User: The target is a GNAT family N-acetyltransferase from Bacteroidaceae.

Target sequence: MTEEALRTIDTLIIAFAANKPIGFMCIQDQKIEALFLAPGHIGKGIGKRLIRLAINRYKAFYIDVNEQNAQATDIYRHLGFEVFRRNETDSQGNPFPILHMQLKLHKGGR

Starting nanobody sequence: QVQLVESGGGLVQPGGSLRLSCAASRSISRVNEVGWYRQAPGKERESVASHIRFLPNNYADSVKGRFTISRDNAKNTVYLQMNSLKPEDTAVYYCTTQRSIDLPKSWGQGTQVTVSS

Predicted complex (target, then binder):
Amino acid sequence: MTEEALRTIDTLIIAFAANKPIGFMCIQDQKIEALFLAPGHIGKGIGKRLIRLAINRYKAFYIDVNEQNAQATDIYRHLGFEVFRRNETDSQGNPFPILHMQLKLHKGGR
Amino acid sequence: QVQLVESGGGLVQPGGSLRLSCAASRSISRVNEVGWYRQAPGKERESVASHIRFLPNNYADSVKGRFTISRDNAKNTVYLQMNSLKPEDTAVYYCTTQRSIDLPKSWGQGTQVTVSS
Repeated sequence: MTEEALRTIDTLIIAFAANKPIGFMCIQDQKIEALFLAPGHIGKGIGKRLIRLAINRYKAFYIDVNEQNAQATDIYRHLGFEVFRRNETDSQGNPFPILHMQLKLHKGGR
Repeated sequence: QVQLVESGGGLVQPGGSLRLSCAASRSISRVNEVGWYRQAPGKERESVASHIRFLPNNYADSVKGRFTISRDNAKNTVYLQMNSLKPEDTAVYYCTTQRSIDLPKSWGQGTQVTVSS
């Protein structure tokens, strides 16, 4: 596999229950770029388990959160993330402030 | 700025069909959830259909077997095929996209669907 092919592949984690996919997480450049759970599986701790796996195994030390999502922000703070930057708009220019969070005790390359 | 524009709504008789389209102003290839919501007069907005990448499609019980969500990344378009329409399906229909559960949804302005004799 060439270096270019490796650079085009995100780390993809799919969670399963009873052999059905129930959630996924995408990681690129040490950042959790996406997290989704099936509607019936939200609020059951599956998200936290995926985030811990991303931190411990894949060195995912960064995440962006909608500032208006206080519940998600609280979860990430409990997992050791802290806000290091805030943008007034999201990456698409919509008027949703975004909190950029990083793992508080990480060292580059962990 | 992603802008979502719905089309394909209108007046239709019970038992009829409509296909809603939702055109996005930017590429949706990195969008991981697309969805349709509706809001009838006097009711709360409700999820109708959603497609989350890598996961099975999800539908409200009231539309299962009648509605189908799909997407065409090359055309930056999301669709809702609505068959066997009932008066209870009368609502404003909104298209949504989302990149991650922790990030904001994008919403269209809505398109009216009216099912009436």

Model: All the structures and binding effects discussed here are computed predictions, not laboratory measurements.

User: In round 1, does D102N make the binder stickier to the target?

Model: No, it is predicted to be about equally sticky. In CDR3, asparagine reproduces aspartate's packing against target V65 and Y76, hydrogen bond to Y76 and backbone bond to N66. The negative charge therefore seems dispensable. The starting design remains the reference, the best so far.

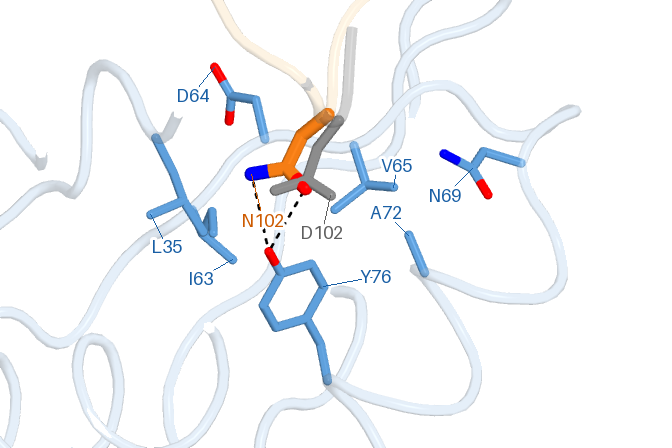
D102N near target V65, A72 and Y76, with the old side chain gray, the new one orange and target residues blue. The close-ups each come from a single predicted structure, whose polar contacts are dashed; the text goes by what most predictions agree on, which may be fewer bonds.

User: Round 2 is I101M. Is this a worse binder than the reference?

Model: No, it is predicted to bind better. This CDR3 residue keeps its backbone hydrogen bond to target L35 and its packing against L35, F36 and I42, and now reaches L37 too. Methionine's longer, unbranched chain probably follows this hydrophobic surface more closely. Binder D102 also trades contact with target V65 for A72. I101M joins the reference.

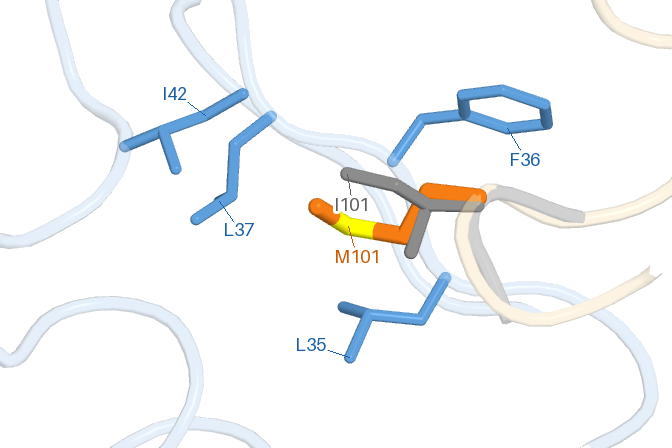
I101M beside target L35, F36, L37 and I42.

User: What is the expected affinity change for R99N in round 3?

Model: None to speak of is predicted. In these models, both arginine and asparagine at this CDR3 position only graze target E33, A34 and F36, so there seems little to lose or gain. R99 stays.

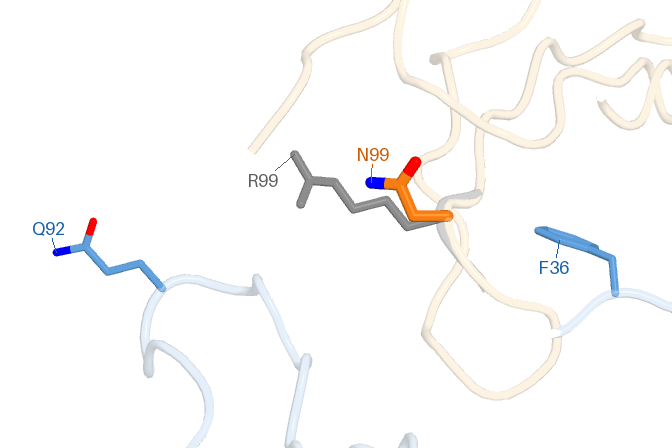
R99N with target F36 and Q92.

User: Is round 4's D102Y+P104M variant a weaker or stronger partner?

Model: Weaker, the prediction suggests. Binder Y102 adds contact with target L35 but loses the hydrogen bonds to Y76 and the N66 backbone. Binder M104 gains a backbone bond to target N66 but gives up proline's contact with I98. Lost bonds or a loop loosened by removing proline could be responsible, but the edits aren't separated. Neither is kept.

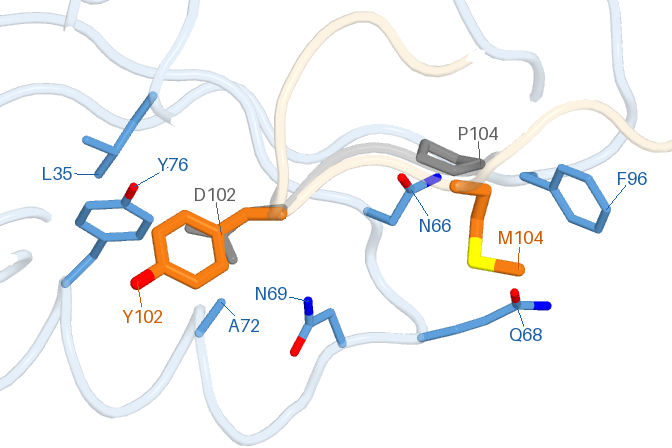
D102Y+P104M among target L35, N66, Y76 and F96.

User: For round 5, say whether D102F raises binding.

Model: It doesn't; predicted binding is flat. Phenylalanine retains the backbone bond to target N66 and packing against A72 and Y76. New hydrophobic contact with L35 may offset the lost hydrogen bond to Y76. The reference keeps D102.

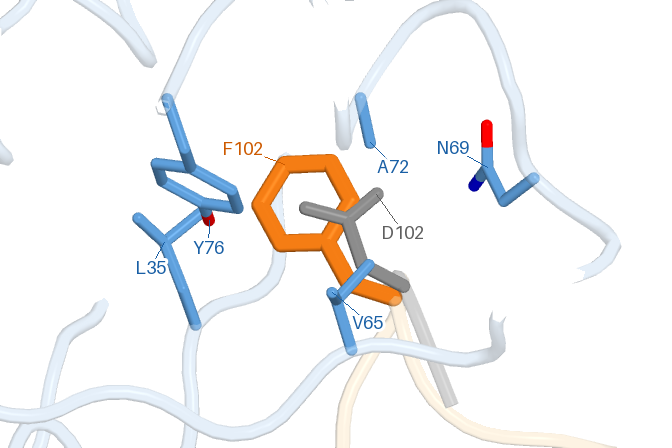
D102F near target L35, A72 and Y76.

User: Does L55F make the binder stickier in round 6?

Model: Yes, stickier by prediction. This CDR2 leucine rests on target P21, I22, G23 and A38, and phenylalanine extends that footprint to F24 and L37. Its broad ring probably covers the nonpolar patch more fully. Neighbouring binder F54 also picks up target P21, and the binder's N-terminus gains contacts with target S91 and Q92. L55F is carried forward.

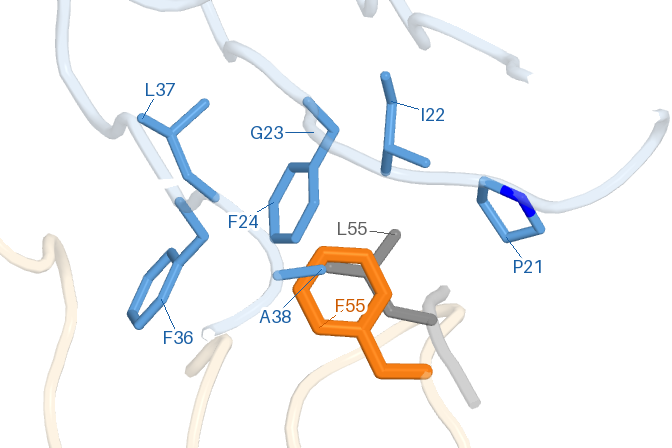
L55F against target P21, F24, L37 and A38.

User: Is the binder worse than the reference after I28L in round 7?

Model: No, it is modelled to bind about the same. Neither side chain at this CDR1 position makes lasting contact with the target, which likely explains the indifference. I28 stays.

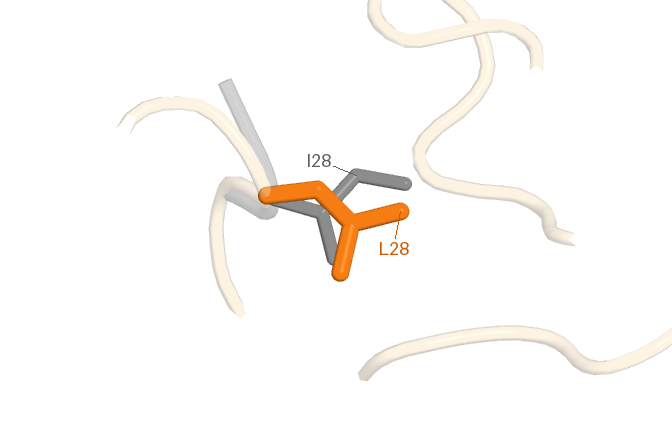
I28L, with no target residue near enough to draw.

User: What affinity change is expected from N32W+F55Y in round 8?

Model: A large predicted decrease. In the reference, N32 in CDR1 lies against target F24 and F36, and binder F55 covers the adjoining patch. The variant can't be placed reliably, so its contacts are unknown. Tryptophan might crowd the interface, or tyrosine might bury an unpaired hydroxyl, but neither edit can be singled out. Both are dropped.

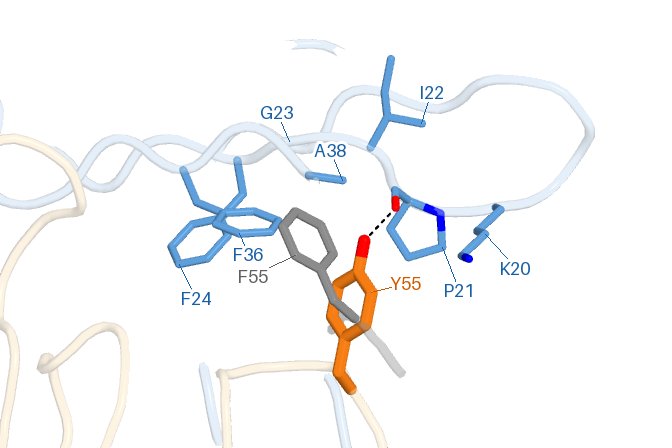
F55Y with target P21, F24, F36 and A38.

User: Round 9 is F55H. Is it a weaker or stronger partner?

Model: Much weaker, it appears from the model. Histidine touches target P21 and hydrogen-bonds to its backbone, but loses I22, G23, F24, L37 and A38. A smaller, polar ring seems a poor substitute for broad hydrophobic coverage. The reference keeps F55.

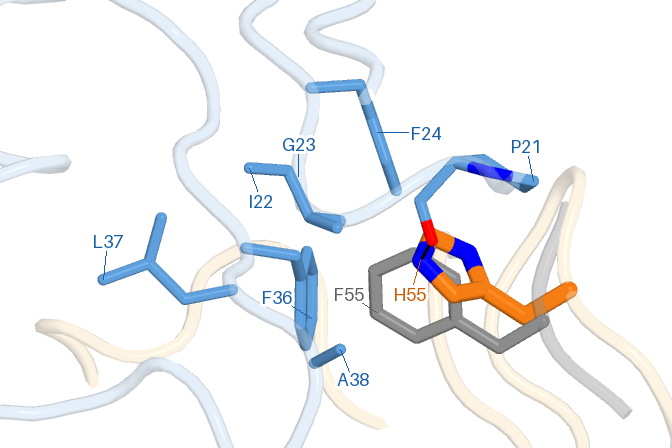
F55H near target P21, I22, F24 and L37.

User: Say whether S100G raises binding in round 10.

Model: It doesn't; it lowers predicted binding. This CDR3 serine sits against target A34 and hydrogen-bonds to the L35 backbone, whereas glycine merely brushes L35 and F36. Nearby loop contacts shift too, suggesting that the small hydroxyl side chain pins CDR3 to the target strand. S100 stays.

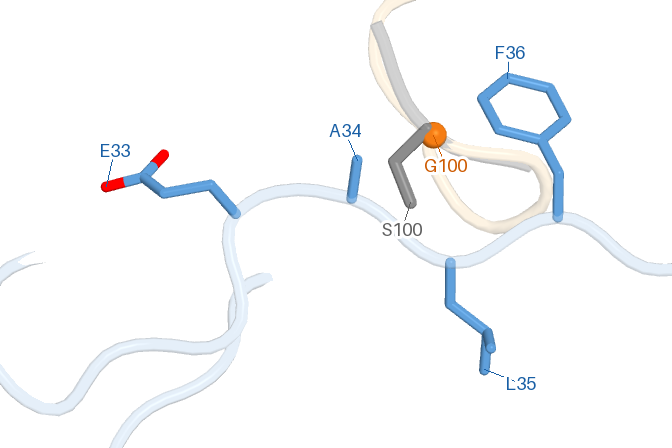
S100G beside target A34, L35 and F36.

User: In round 11, does S106Q make the binder stickier?

Model: No, about equally sticky in the prediction. At the end of CDR3, serine and glutamine both lean on target Q92, and the extra length finds no new partner. The reference is unchanged.

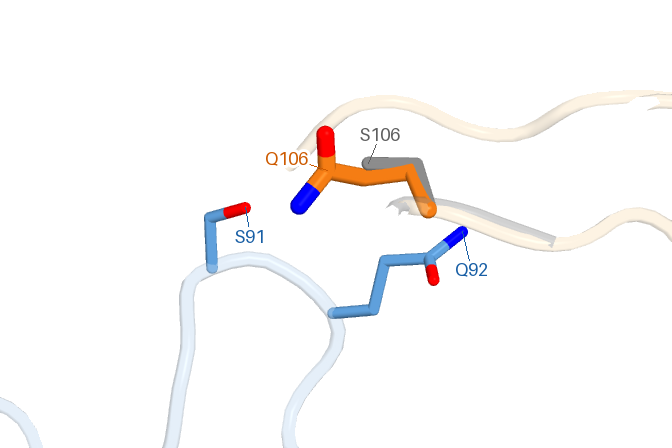
S106Q next to target S91 and Q92.

User: Does round 12's M101F leave a worse binder than the reference?

Model: Yes, it is predicted to bind far worse. The backbone bond to target L35 survives, as does packing with L35 and F36, but L37 and I42 are lost. A rigid ring probably can't bend along this surface as methionine does, so hydrophobicity alone seems insufficient. M101 stays.

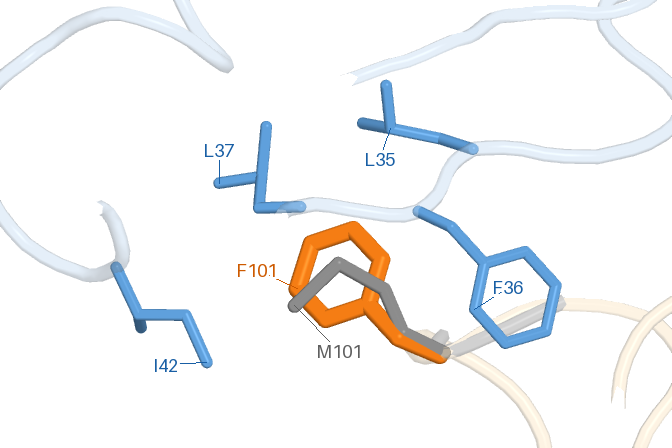
M101F with target L35, F36, L37 and I42.

User: What is the expected affinity change for S29I+Q98R in round 13?

Model: An increase is predicted. Binder position 29 in CDR1 has no stable target contact before or after, while in CDR3, R98 only skims the target F36 that Q98 rested against. Elsewhere, binder F55 gains target F36 and binder P104 loses target D90. These contacts don't clearly explain the gain, and neither edit can take sole credit. Both enter the reference.

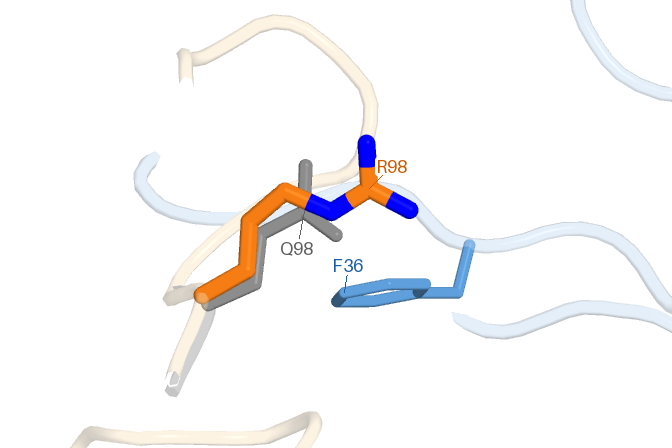
Q98R near target F36.

User: Is the F55L+M101I variant of round 14 a weaker or stronger partner?

Model: Far weaker, according to the model. With these starting residues restored, binder position 55 loses target F24, F36 and L37, and position 101 also loses L37. Binder R30 loses the reference's salt bridge to target D10 and hydrogen bond to Q28. The result agrees with rounds 2 and 6, though each edit's share is unknown. F55 and M101 stay.

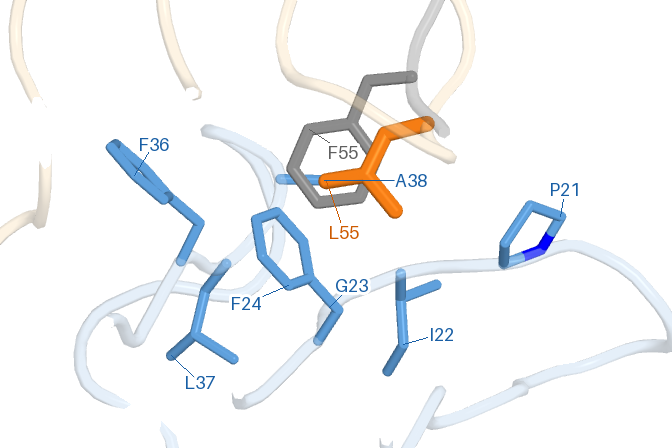
F55L with target P21, F24, F36 and L37.

User: For round 15, say whether I52Y raises binding.

Model: It doesn't; it sharply lowers computed binding. This CDR2 isoleucine touches both target F24 and F36, while tyrosine keeps only F36. Binder R53 also loses target F24, and binder F54 loses target P21, suggesting that the larger ring unseats the loop. A new salt bridge from binder R99 to target D64 apparently can't compensate. I52 stays.

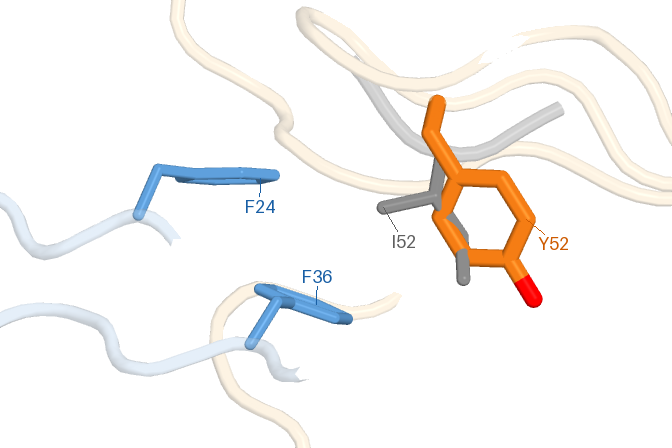
I52Y beside target F24 and F36.

User: Does S106V make the binder stickier in round 16?

Model: No, its predicted stickiness is about the same. Valine contacts target Q92 as serine does, and a new backbone bond from binder M101 to target N69 brings no evident benefit. Position 106 seems to accept polar and nonpolar residues alike. The reference keeps serine.

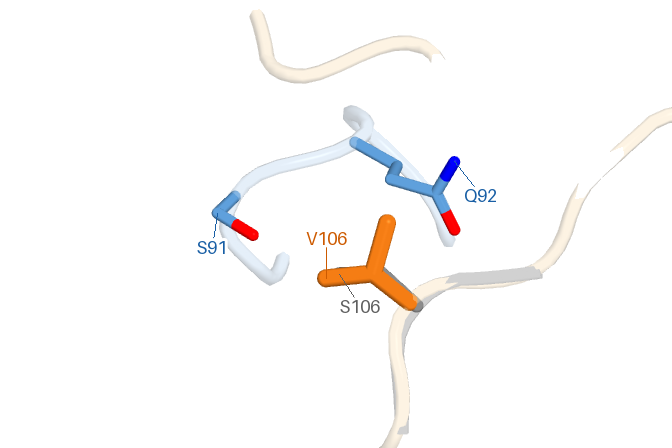
S106V next to target S91 and Q92.

User: After I52W in round 17, is the binder worse than the reference?

Model: Yes, it is expected to bind worse. Tryptophan keeps target F36 and reaches L37 and P39, but loses F24. Binder F54 loses target P21, and binder F55 loses target G23 and F36. As with tyrosine, extra bulk seems to come at the neighbours' expense. The edit is dropped.

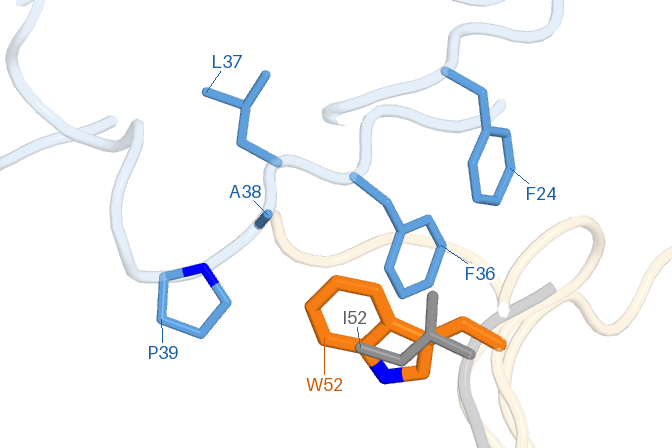
I52W among target F24, F36, L37 and P39.

User: What affinity change is expected for R98F+S100F in round 18?

Model: A large decrease is predicted. Binder R98 had little target contact, while S100 bonded to the backbone of target L35. The variant has no trustworthy pose from which to read new contacts. Phenylalanine at 100 removes the hydroxyl and may crowd the strand, but R98F could also contribute. Neither is kept.

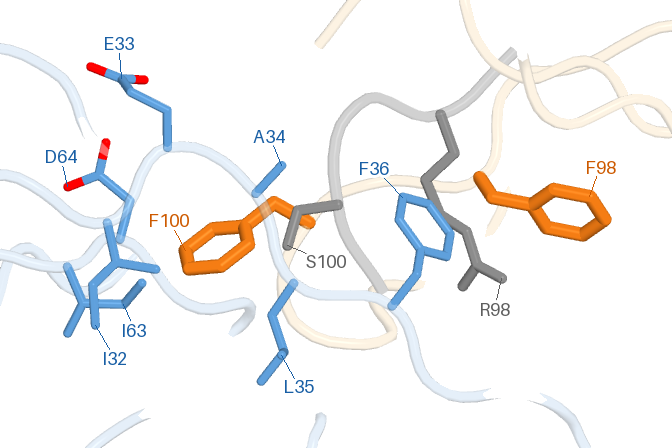
R98F+S100F laid onto the earlier design's pose, near target E33, A34, L35 and F36.

User: Is round 19's R99G variant a weaker or stronger partner?

Model: Far weaker, the prediction indicates. In this reference, R99 forms a salt bridge with target E33 and hydrogen-bonds to its backbone, while glycine holds no lasting contact. Binder R30 also loses target D10 and Q28, and binder F55 loses target F36. Since asparagine was tolerated in an earlier reference, glycine's flexibility may matter as well as the lost charge. R99 stays.

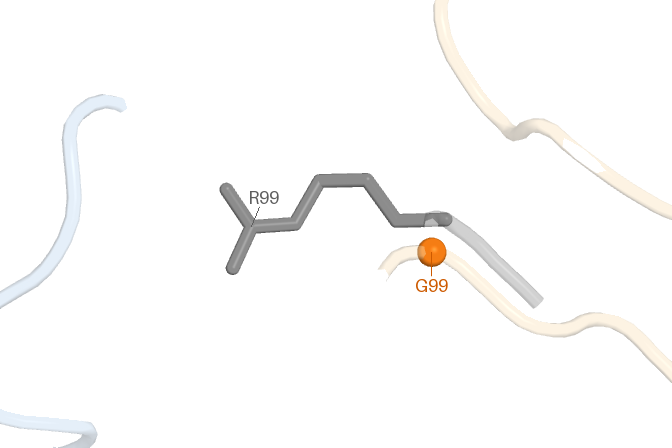
R99G, with the old binder laid onto the new pose and no target residue near enough to draw.

User: Which design comes out best overall?

Model: The reference from round 13, carrying S29I+L55F+Q98R+I101M. It is predicted to bind far better than the start, with a confidently modelled interface.

Its sequence: QVQLVESGGGLVQPGGSLRLSCAASRSIIRVNEVGWYRQAPGKERESVASHIRFFPNNYADSVKGRFTISRDNAKNTVYLQMNSLKPEDTAVYYCTTRRSMDLPKSWGQGTQVTVSS

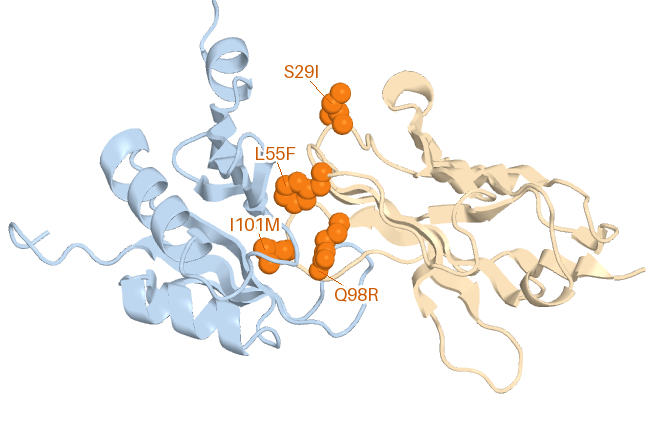
The final complex, with the target pale blue, the binder pale orange and side chains that differ from the start as orange spheres.

User: What does this target want from a binder?

Model: The predictions favor well-fitted hydrophobic coverage around target F24, F36 and L37. On the binder, that means phenylalanine's broad nonpolar ring at 55, flexible methionine at 101 and compact isoleucine at 52, supported by contacts from N32 and F54.

They also favor a CDR3 fastened by polar bonds: small S100 and the backbone of 101 to target L35, R99 to target E33, and the backbone of 102 to target N66. S29I+Q98R is favored as a pair, for unclear reasons. Binder positions 28, 102 and 106 tolerate the single edits tried, without predicted gain.

The predictions argue against bulky aromatics at binder positions 52 and 101, a smaller or more polar residue at 55, and glycine at 99 or 100. The pairs D102Y+P104M, N32W+F55Y and R98F+S100F are disfavored too. Added size appears useful where it widens hydrophobic contact while preserving what the residue already holds.